Q: The target is a bacteriocin immunity protein from Burkholderiaceae: MNRDELIVLIGRMRESNYASDEEAENDIEILNRNVADPYAMDYIFQKEYEDMSLEEVVDKILSYRPIQL

The starting design is an 82-residue minibinder: MLYIEDYEVENTIEKDGKKTTVTAIVTFEDGRIIITITVDGKPVAVFVLFEGVSPSKKNKNAVRKIAMYFVKRVLKEQEAQQ

The predicted pose of the binder on its target:
């Protein structure tokens, strides 16, 4: 999933104006399968991070290093 | 008085024969979603969702999934603090 696709996904999640419960659950599933950052949901939904732009959130998620060898 | 009903999401883990229950209490206050995490009945964290995530019937299951995510994260942090 590329940067532009993540911006669209996360923007949709932050807006949270889904037509059905299934659409909302699908987007969370897509995020969880494509993002390794354990704090991605925090950056998206927590008030602490509300001032981060979508681009800043996505760039922070993409910079995450899950394994340090 | 138009309210979205408060609810709980619960998960229990067992580690070395010891059970730990983590509960997310989802409340709706002033147009905001507040997720309070308890571990074995003790409040350990509060997550306030930003105002763009408004409570509505359209996003109730999404909010459940978000609450379950925070429950799982708290459980993972508890395991790391052995």
């Amino acid at each position: 999933m590329n940067r532009d696709e993540l911006i669209v996904l996360i923007g949709r999640m932050r807006e949270s104006n889904y037509a059905s419960d299934e659409e909302a659950e699908n987007d969370i599933e897509i995020l969880n399968r494509n993002v390794a950052d354990p704090y991605a949901m925090d950056y998206i939904f927590q008030k602490e991070y509300e001032d981060m732009s979508l681009e800043e959130v996505v760039d922070k998620i993409l910079s995450y290093r899950p394994i340090q060898l | 008085m138009l309210y979205i009903e408060d609810y709980e999401v619960e998960n229990t883990i067992e580690k070395d024969g010891k059970k730990t229950t983590v509960t997310a209490i989802v409340t709706f206050e002033d147009g905001r979603i507040i997720i309070t995490i308890t571990v074995d009945g003790k409040p350990v964290a509060v997550f306030v969702l930003f105002e763009g995530v408004s409570p509505s019937k359209k996003n109730k299951n999404a909010v459940r999934k978000i609450a379950m995510y925070f429950v799982k994260r708290v459980l993972k942090e508890q395991e790391a603090q052995q």

What is the site like?

A: It spans target helices and loops, mixing acidic residues such as Asp21, Glu25 and Asp42 with hydrophobic Met41 and Phe45 and basic Lys47. All structures and binding effects here, however reasonable they look, are computed rather than measured.

Q: In the binder, what do asparagine 61 to histidine and arginine 73 to tryptophan do?

A: Predicted affinity falls. Neither the start nor this helix mutant docks reliably, so contacts cannot explain why. The start remains the incumbent, the best design so far, on which each new mutant is built.

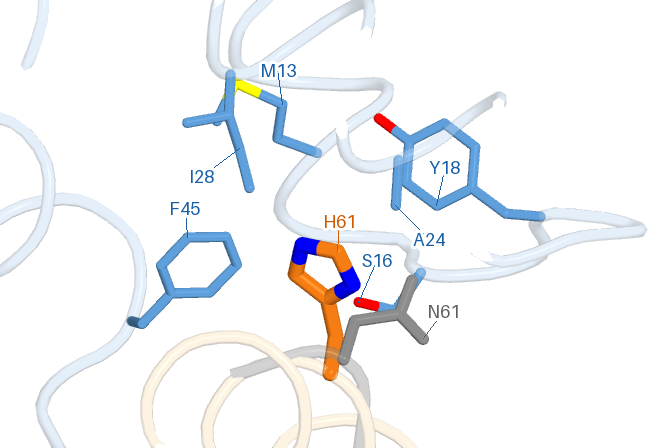
Asparagine 61 to histidine, old binder overlaid on the new pose, with the old side chain gray, the new orange, and target residues including Tyr18 and Ile28 blue. Throughout, dashed lines are the polar contacts of just the one model drawn; the text follows the consensus of the predictions, so the two can differ.

Q: And phenylalanine 50 to methionine with tyrosine 69 to histidine?

A: The pair is computed to be favorable and is kept. A defined binding mode appears: loop residue Met50 lies against the target's Arg14, Phe45, Gln46 and Glu50, with a backbone hydrogen bond to Phe45. On the helix, His69 touches target Met41 and hydrogen-bonds to Asp42 and the Pro38 backbone. The slimmer side chains may fit better, though neither can take sole credit.

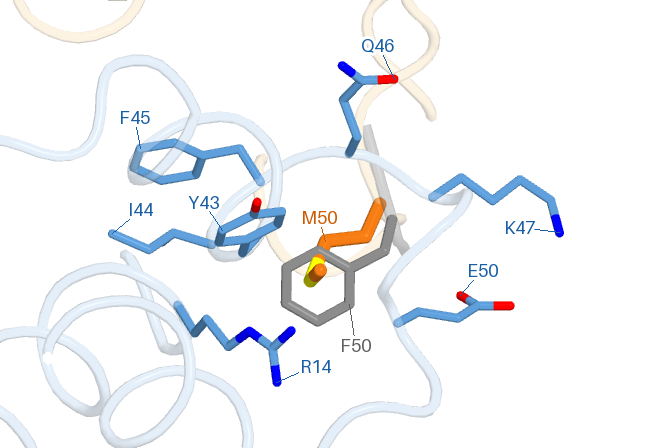
Phenylalanine 50 to methionine, near target Arg14, Phe45 and Gln46.

Q: What about phenylalanine 47 to arginine and leucine 49 to tyrosine?

A: Predicted affinity falls sharply, so the incumbent stays. Its Phe47, on a strand, rests on target Gln46, and its Leu49, in a loop, on target Phe45. The mutant has no dependable placement, perhaps because longer, more polar groups fit poorly here.

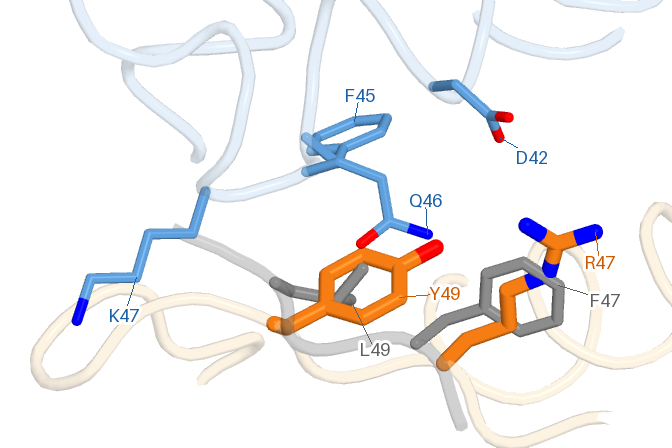
Phenylalanine 47 to arginine and leucine 49 to tyrosine, beside target Phe45 and Gln46.

Q: Phenylalanine 47 to threonine, with asparagine 61 to tyrosine?

A: This is computed to be unfavorable and is dropped. Threonine removes the ring that meets target Gln46, tyrosine replaces an amide that hydrogen-bonds to target Asp21 and Glu25, and docking becomes uncertain. Either loss could matter.

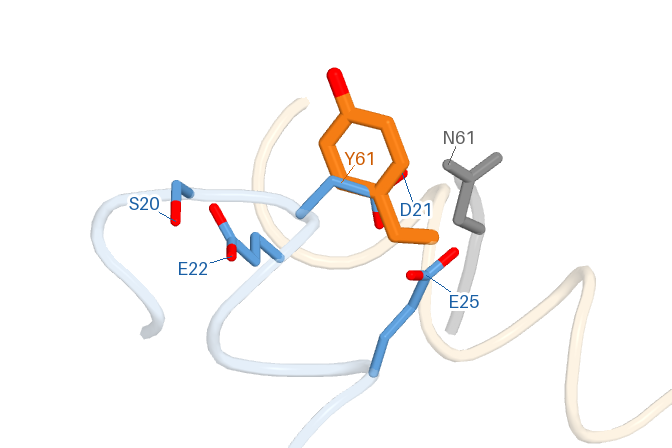
Asparagine 61 to tyrosine, overlaid on the earlier pose near target Asp21 and Glu25.

Q: How about asparagine 61 to glutamine and phenylalanine 70 to tyrosine?

A: Predicted affinity is essentially unchanged, and the incumbent stands. Gln61 still touches target Asp21 and Glu25 but loses the side-chain hydrogen bonds. On the same helix, Tyr70 trades packing on target Asp42 and Gln46 for a hydrogen bond to Asp42, while binder Arg73 gains one to the target's Pro38 backbone. Gains and losses may cancel.

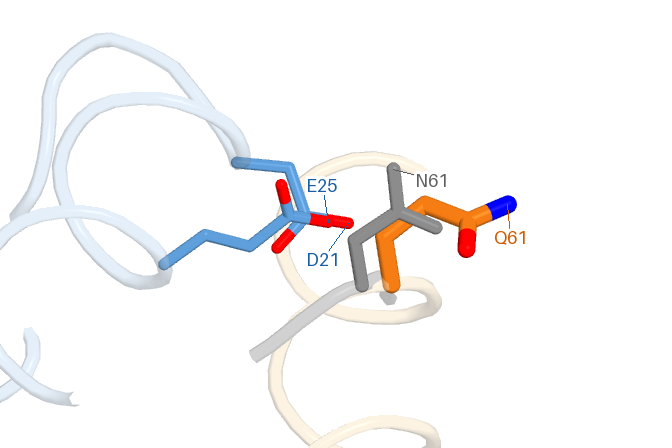
Asparagine 61 to glutamine, beside target Asp21 and Glu25.

Q: Glycine 52 to alanine and lysine 72 to arginine?

A: Predicted affinity rises, and both carry forward. The contacts offer no explanation: loop position 52 only grazes target Arg14, Glu15 and Ser16 either way, and helix position 72 has no consistent partner before or after.

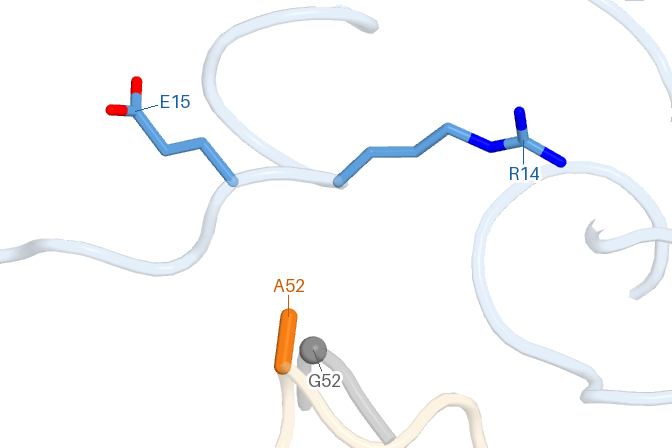
Glycine 52 to alanine, near target Arg14 and Glu15.

Q: What follows from methionine 50 to tryptophan and alanine 62 to lysine?

A: They are computed to be strongly unfavorable, and neither is kept. Met50 nestles among several target residues and the helix's Ala62 sits against target Ala24, whereas the mutant cannot be placed with confidence. Both replacements are larger, so crowding is plausible.

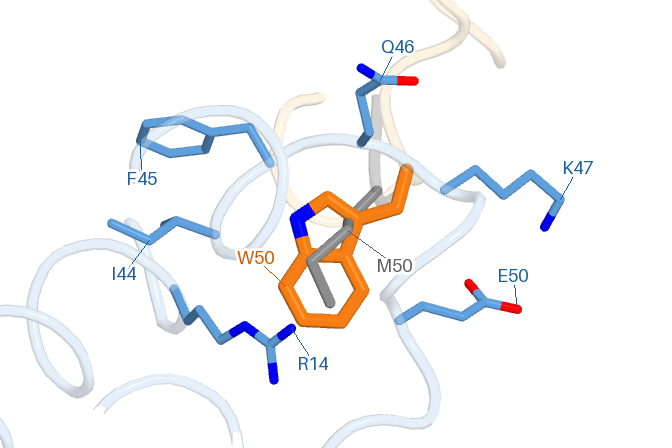
Methionine 50 to tryptophan, among target Arg14, Phe45 and Glu50.

Q: Leucine 49 to valine and lysine 60 to glutamine?

A: Predicted affinity falls, leaving the incumbent in place. Gln60 preserves a backbone hydrogen bond to target Asp21, but Val49 merely brushes target Phe45, where leucine packs. Valine may be too short. Binder Arg32 also loses its packing against target Lys47.

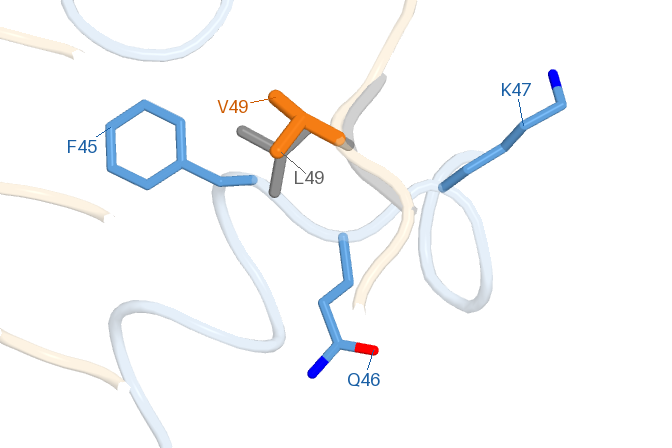
Leucine 49 to valine, beside target Phe45 and Lys47.

Q: What of lysine 65 to proline with phenylalanine 70 to tyrosine?

A: This mutant is computed to be favorable and becomes the incumbent. Lys65 lies along target Glu25 and Ile28 and forms a salt bridge with Glu29; Pro65 instead sits against target Asp21, Ala24 and Glu25. Tyr70 hydrogen-bonds to target Asp42 and Gln46. The binder's backbone gives up its bonds to target Asp21, and its Asn61 now bonds to the backbone of target Tyr18 and Ala19. Proline often disrupts helices, but its compact ring may let this one reseat, although its effect is not isolated.

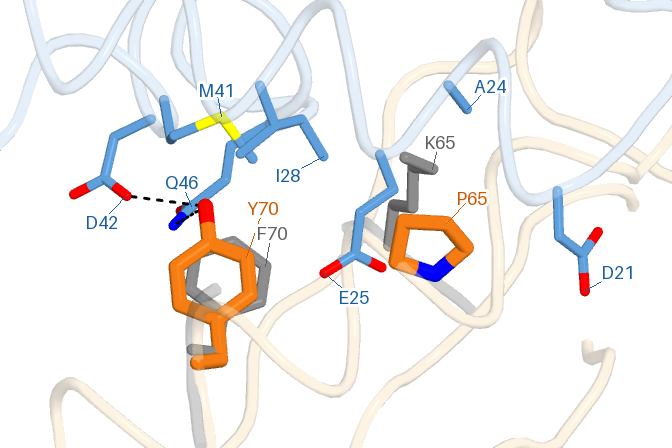
Lysine 65 to proline and phenylalanine 70 to tyrosine, old binder overlaid on the new pose, near target Ala24, Glu25 and Asp42.

Q: Arginine 32 to glutamate and valine 48 to threonine?

A: Predicted affinity rises, and both strand mutations are kept. Arg32 pairs with target Glu50 but lies close to the target's positive Lys47. Glu32 forms a salt bridge with that lysine, plausibly turning repulsion into attraction. Thr48 retains valine's packing and backbone bond with the same lysine, and binder Tyr70 engages target Asp42 more closely.

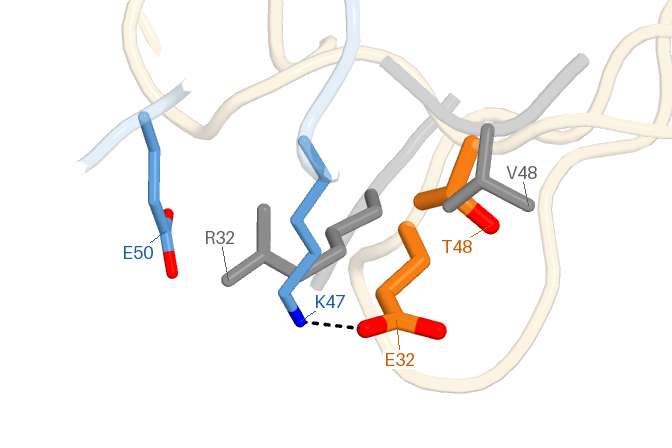
Arginine 32 to glutamate and valine 48 to threonine, near target Lys47 and Glu50.

Q: Take isoleucine 4 to serine, isoleucine 13 to leucine, asparagine 59 to alanine and glutamine 78 to isoleucine. What happens?

A: Together they are computed to be favorable and carry forward. The contacts don't show why. Positions 4, 13 and 78 have no stable target partner, and Ala59, on the helix, gives up asparagine's hydrogen bonds to the backbone of target Ser16, Asn17 and Tyr18. Binder Lys58 does gain packing on target Asn17.

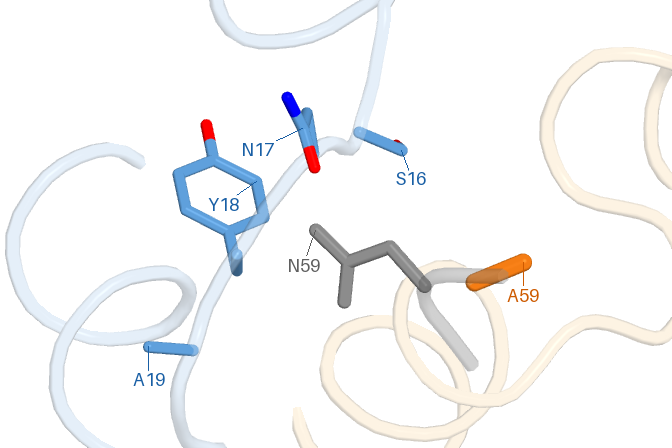
Asparagine 59 to alanine, beside target Ser16, Asn17 and Tyr18.

Q: Leucine 49 to phenylalanine and alanine 59 to glycine?

A: Predicted affinity falls, and both are discarded. Phe49 reaches target Gln46 as well as Phe45, but binder Met50 loses target Arg14 and Ile44. Gly59 loses alanine's light touch on target Ser16, and binder Asn61 its bond to target Tyr18. The ring may displace the loop, or glycine may loosen the helix.

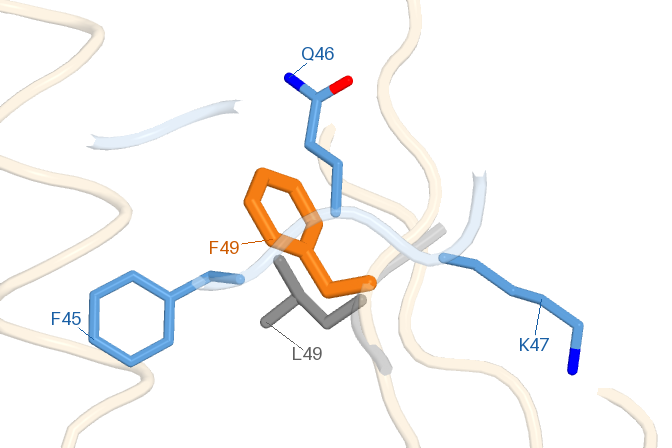
Leucine 49 to phenylalanine, near target Phe45 and Gln46.

Q: How do phenylalanine 47 to tyrosine and methionine 50 to glutamate fare?

A: They are computed to be highly unfavorable, so the incumbent holds. Tyr47 still rests on target Gln46. Glu50 keeps the backbone bond to target Phe45 but loses packing on target Arg14, Ile44 and Gln46. It also puts a negative charge against the target's own Glu50, a likely penalty.

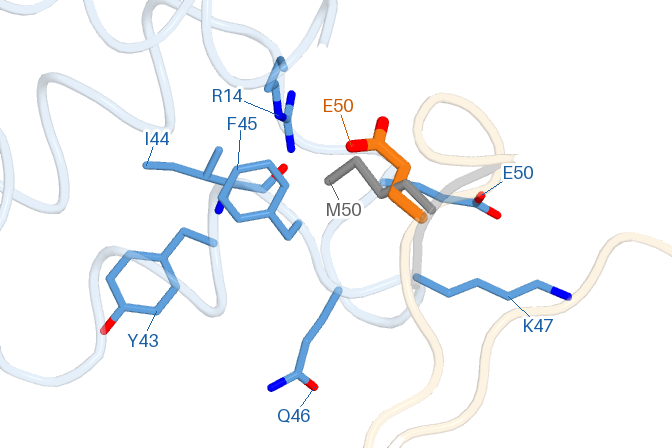
Methionine 50 to glutamate, among target Arg14, Phe45 and Glu50.

Q: Tyrosine 7 to phenylalanine, threonine 48 to glutamate and lysine 57 to glutamate?

A: Predicted affinity rises, making this the incumbent. Positions 7 and 57 make no lasting target contact, and Glu48 keeps threonine's backbone bond and packing with target Lys47. Charge attraction may help, yet binder Glu32 loses its salt bridge to that lysine. Binder Lys58 gains packing on target Tyr18 while the binder's loop sheds some contacts, so the cause is unclear.

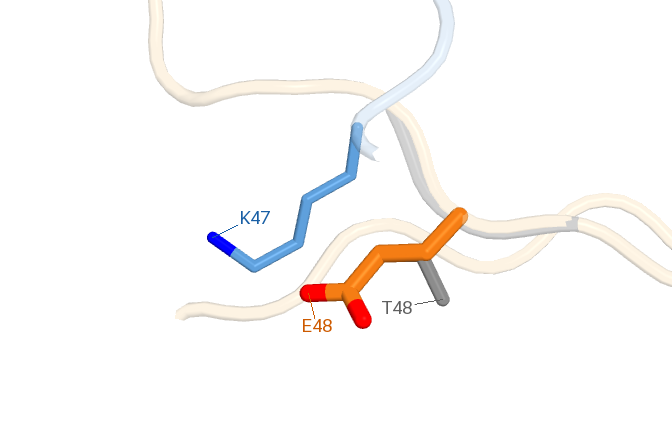
Threonine 48 to glutamate, beside target Lys47.

Q: And methionine 50 to aspartate, alanine 52 to valine and proline 65 to lysine?

A: Predicted affinity falls steeply, and none is retained. No reliable binding mode remains. Short, charged aspartate probably cannot replace methionine's packing around target Phe45, but added bulk near target Glu15 and the loss of proline against target Ala24 could contribute.

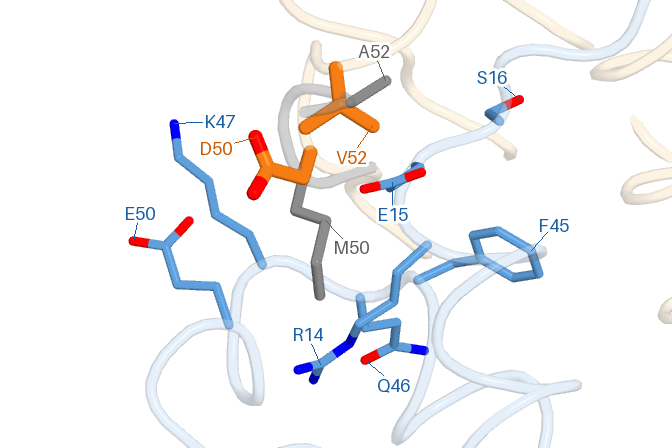
Methionine 50 to aspartate and alanine 52 to valine, near target Arg14, Glu15 and Phe45.

Q: Alanine 59 to asparagine with proline 65 to histidine?

A: The combination is computed to be very unfavorable and is dropped. Asn59 touches target Ser16 without the backbone bond that alanine makes in the incumbent. His65 keeps only target Glu25 of proline's partners, and binder Asn61 loses target Tyr18. Since earlier incumbents accommodate Asn59, the bulky histidine is the likelier cause.

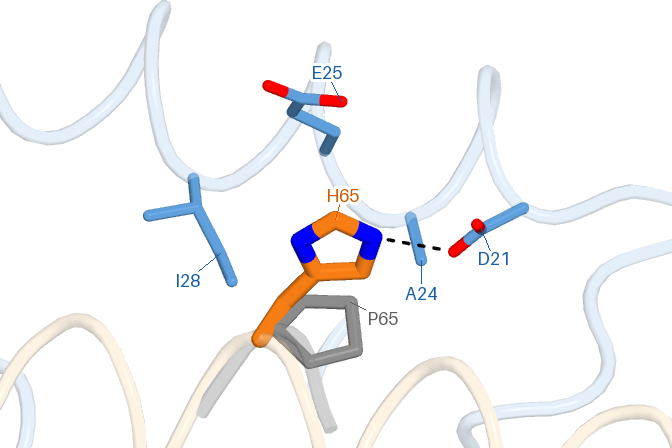
Proline 65 to histidine, beside target Asp21, Ala24 and Glu25.

Q: What about valine 53 to methionine and isoleucine 66 to lysine?

A: There is a large fall in predicted affinity, and the incumbent stays. In the loop, Met53 loses valine's contact with target Glu15. On the helix, Ile66 packs against target Met41 and Phe45; Lys66 leaves Met41 and hydrogen-bonds to target Ser16. New polar contacts form elsewhere, but the hold on target Tyr18 loosens. A charge on this hydrophobic patch is probably costly.

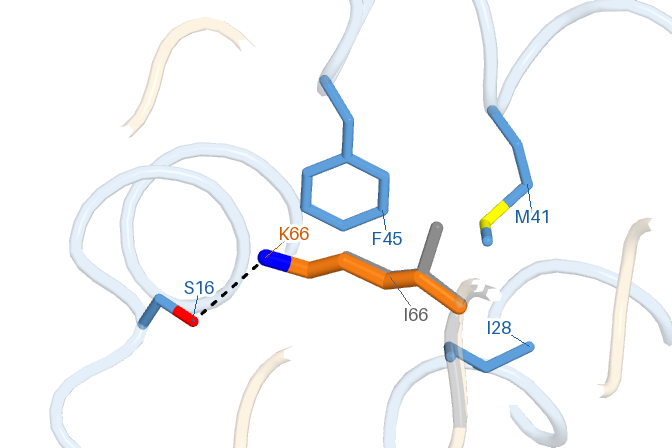
Isoleucine 66 to lysine, near target Ser16, Met41 and Phe45.

Q: Leucine 49 to tryptophan, lysine 58 to methionine, proline 65 to serine and histidine 69 to leucine?

A: This set is computed to be strongly unfavorable and is rejected. The original residues meet, respectively, the target's Phe45, its Asn17 and Tyr18, its helix around Ala24, and its Met41. With all four changed, docking is uncertain and no single cause can be identified.

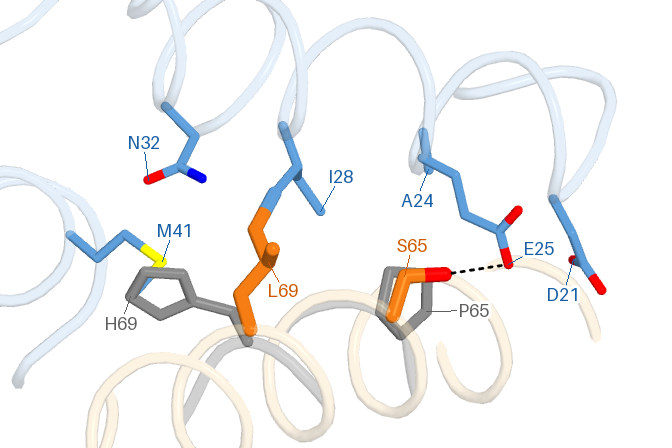
Proline 65 to serine and histidine 69 to leucine, near target Ala24, Ile28 and Met41.

Q: Glutamate 48 to valine and lysine 58 to glutamate?

A: Predicted affinity falls, so neither is kept. Val48 preserves the contacts with target Lys47 but removes a complementary charge. Glu58 only skims target Asn17 and Tyr18, where lysine's longer chain packs. Binder Phe47 and Tyr70 lose packing too, and a new salt bridge from binder Arg64 to target Asp21 apparently cannot compensate.

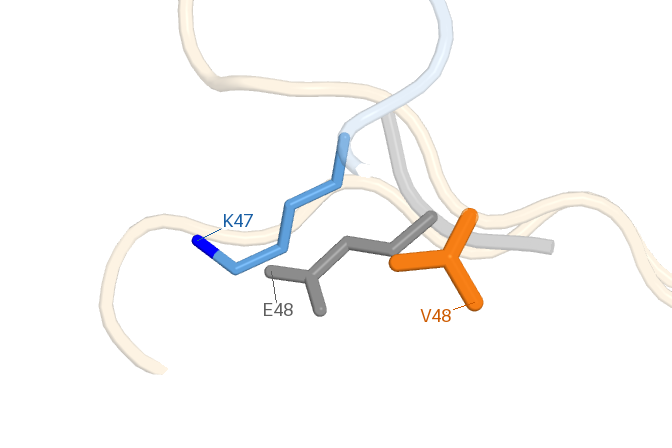
Glutamate 48 to valine, beside target Lys47.

Q: Which design is best overall?

A: The incumbent that gains Phe7, Glu48 and Glu57, with a confidently modelled interface and predicted affinity far above the start. Its sequence is: MLYSEDFEVENTLEKDGKKTTVTAIVTFEDGEIIITITVDGKPVAVFELMEAVSPSEKAKNAVRPIAMHYVRRVLKEIEAQQ

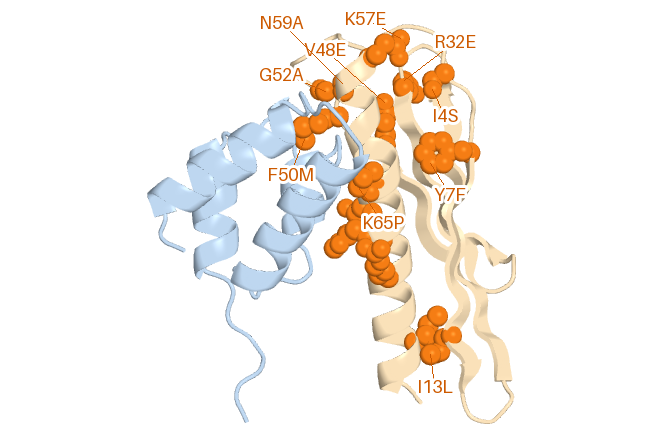
The final complex, with the target pale blue, the binder pale orange and side chains that differ from the start as orange spheres.

Q: What does this target want from a binder?

A: The predictions favor medium-sized hydrophobic side chains around target Phe45, supplied by binder Leu49, Met50 and Ile66. Beside them, binder Phe47 rests on target Gln46, and position 48 pairs with the backbone of target Lys47 whether it is valine, threonine or glutamate. Acidic residues near that lysine appear in favorable mutants.

Along the binder helix, they favor Lys58 and Asn61 against the target loop around Tyr18, and compact residues in Ala59, Ala62 and Pro65. Further along, His69 covers target Met41, the hydrogen-bond donor Tyr70 and basic Arg73 engage target Asp42, and Arg72 forms a salt bridge with target Glu25.

They disfavor acids or tryptophan at binder position 50, shorter or aromatic residues at 49, lysine at 62 or 66, and replacing Pro65. Because the mutations come in groups, each of these preferences remains an inference.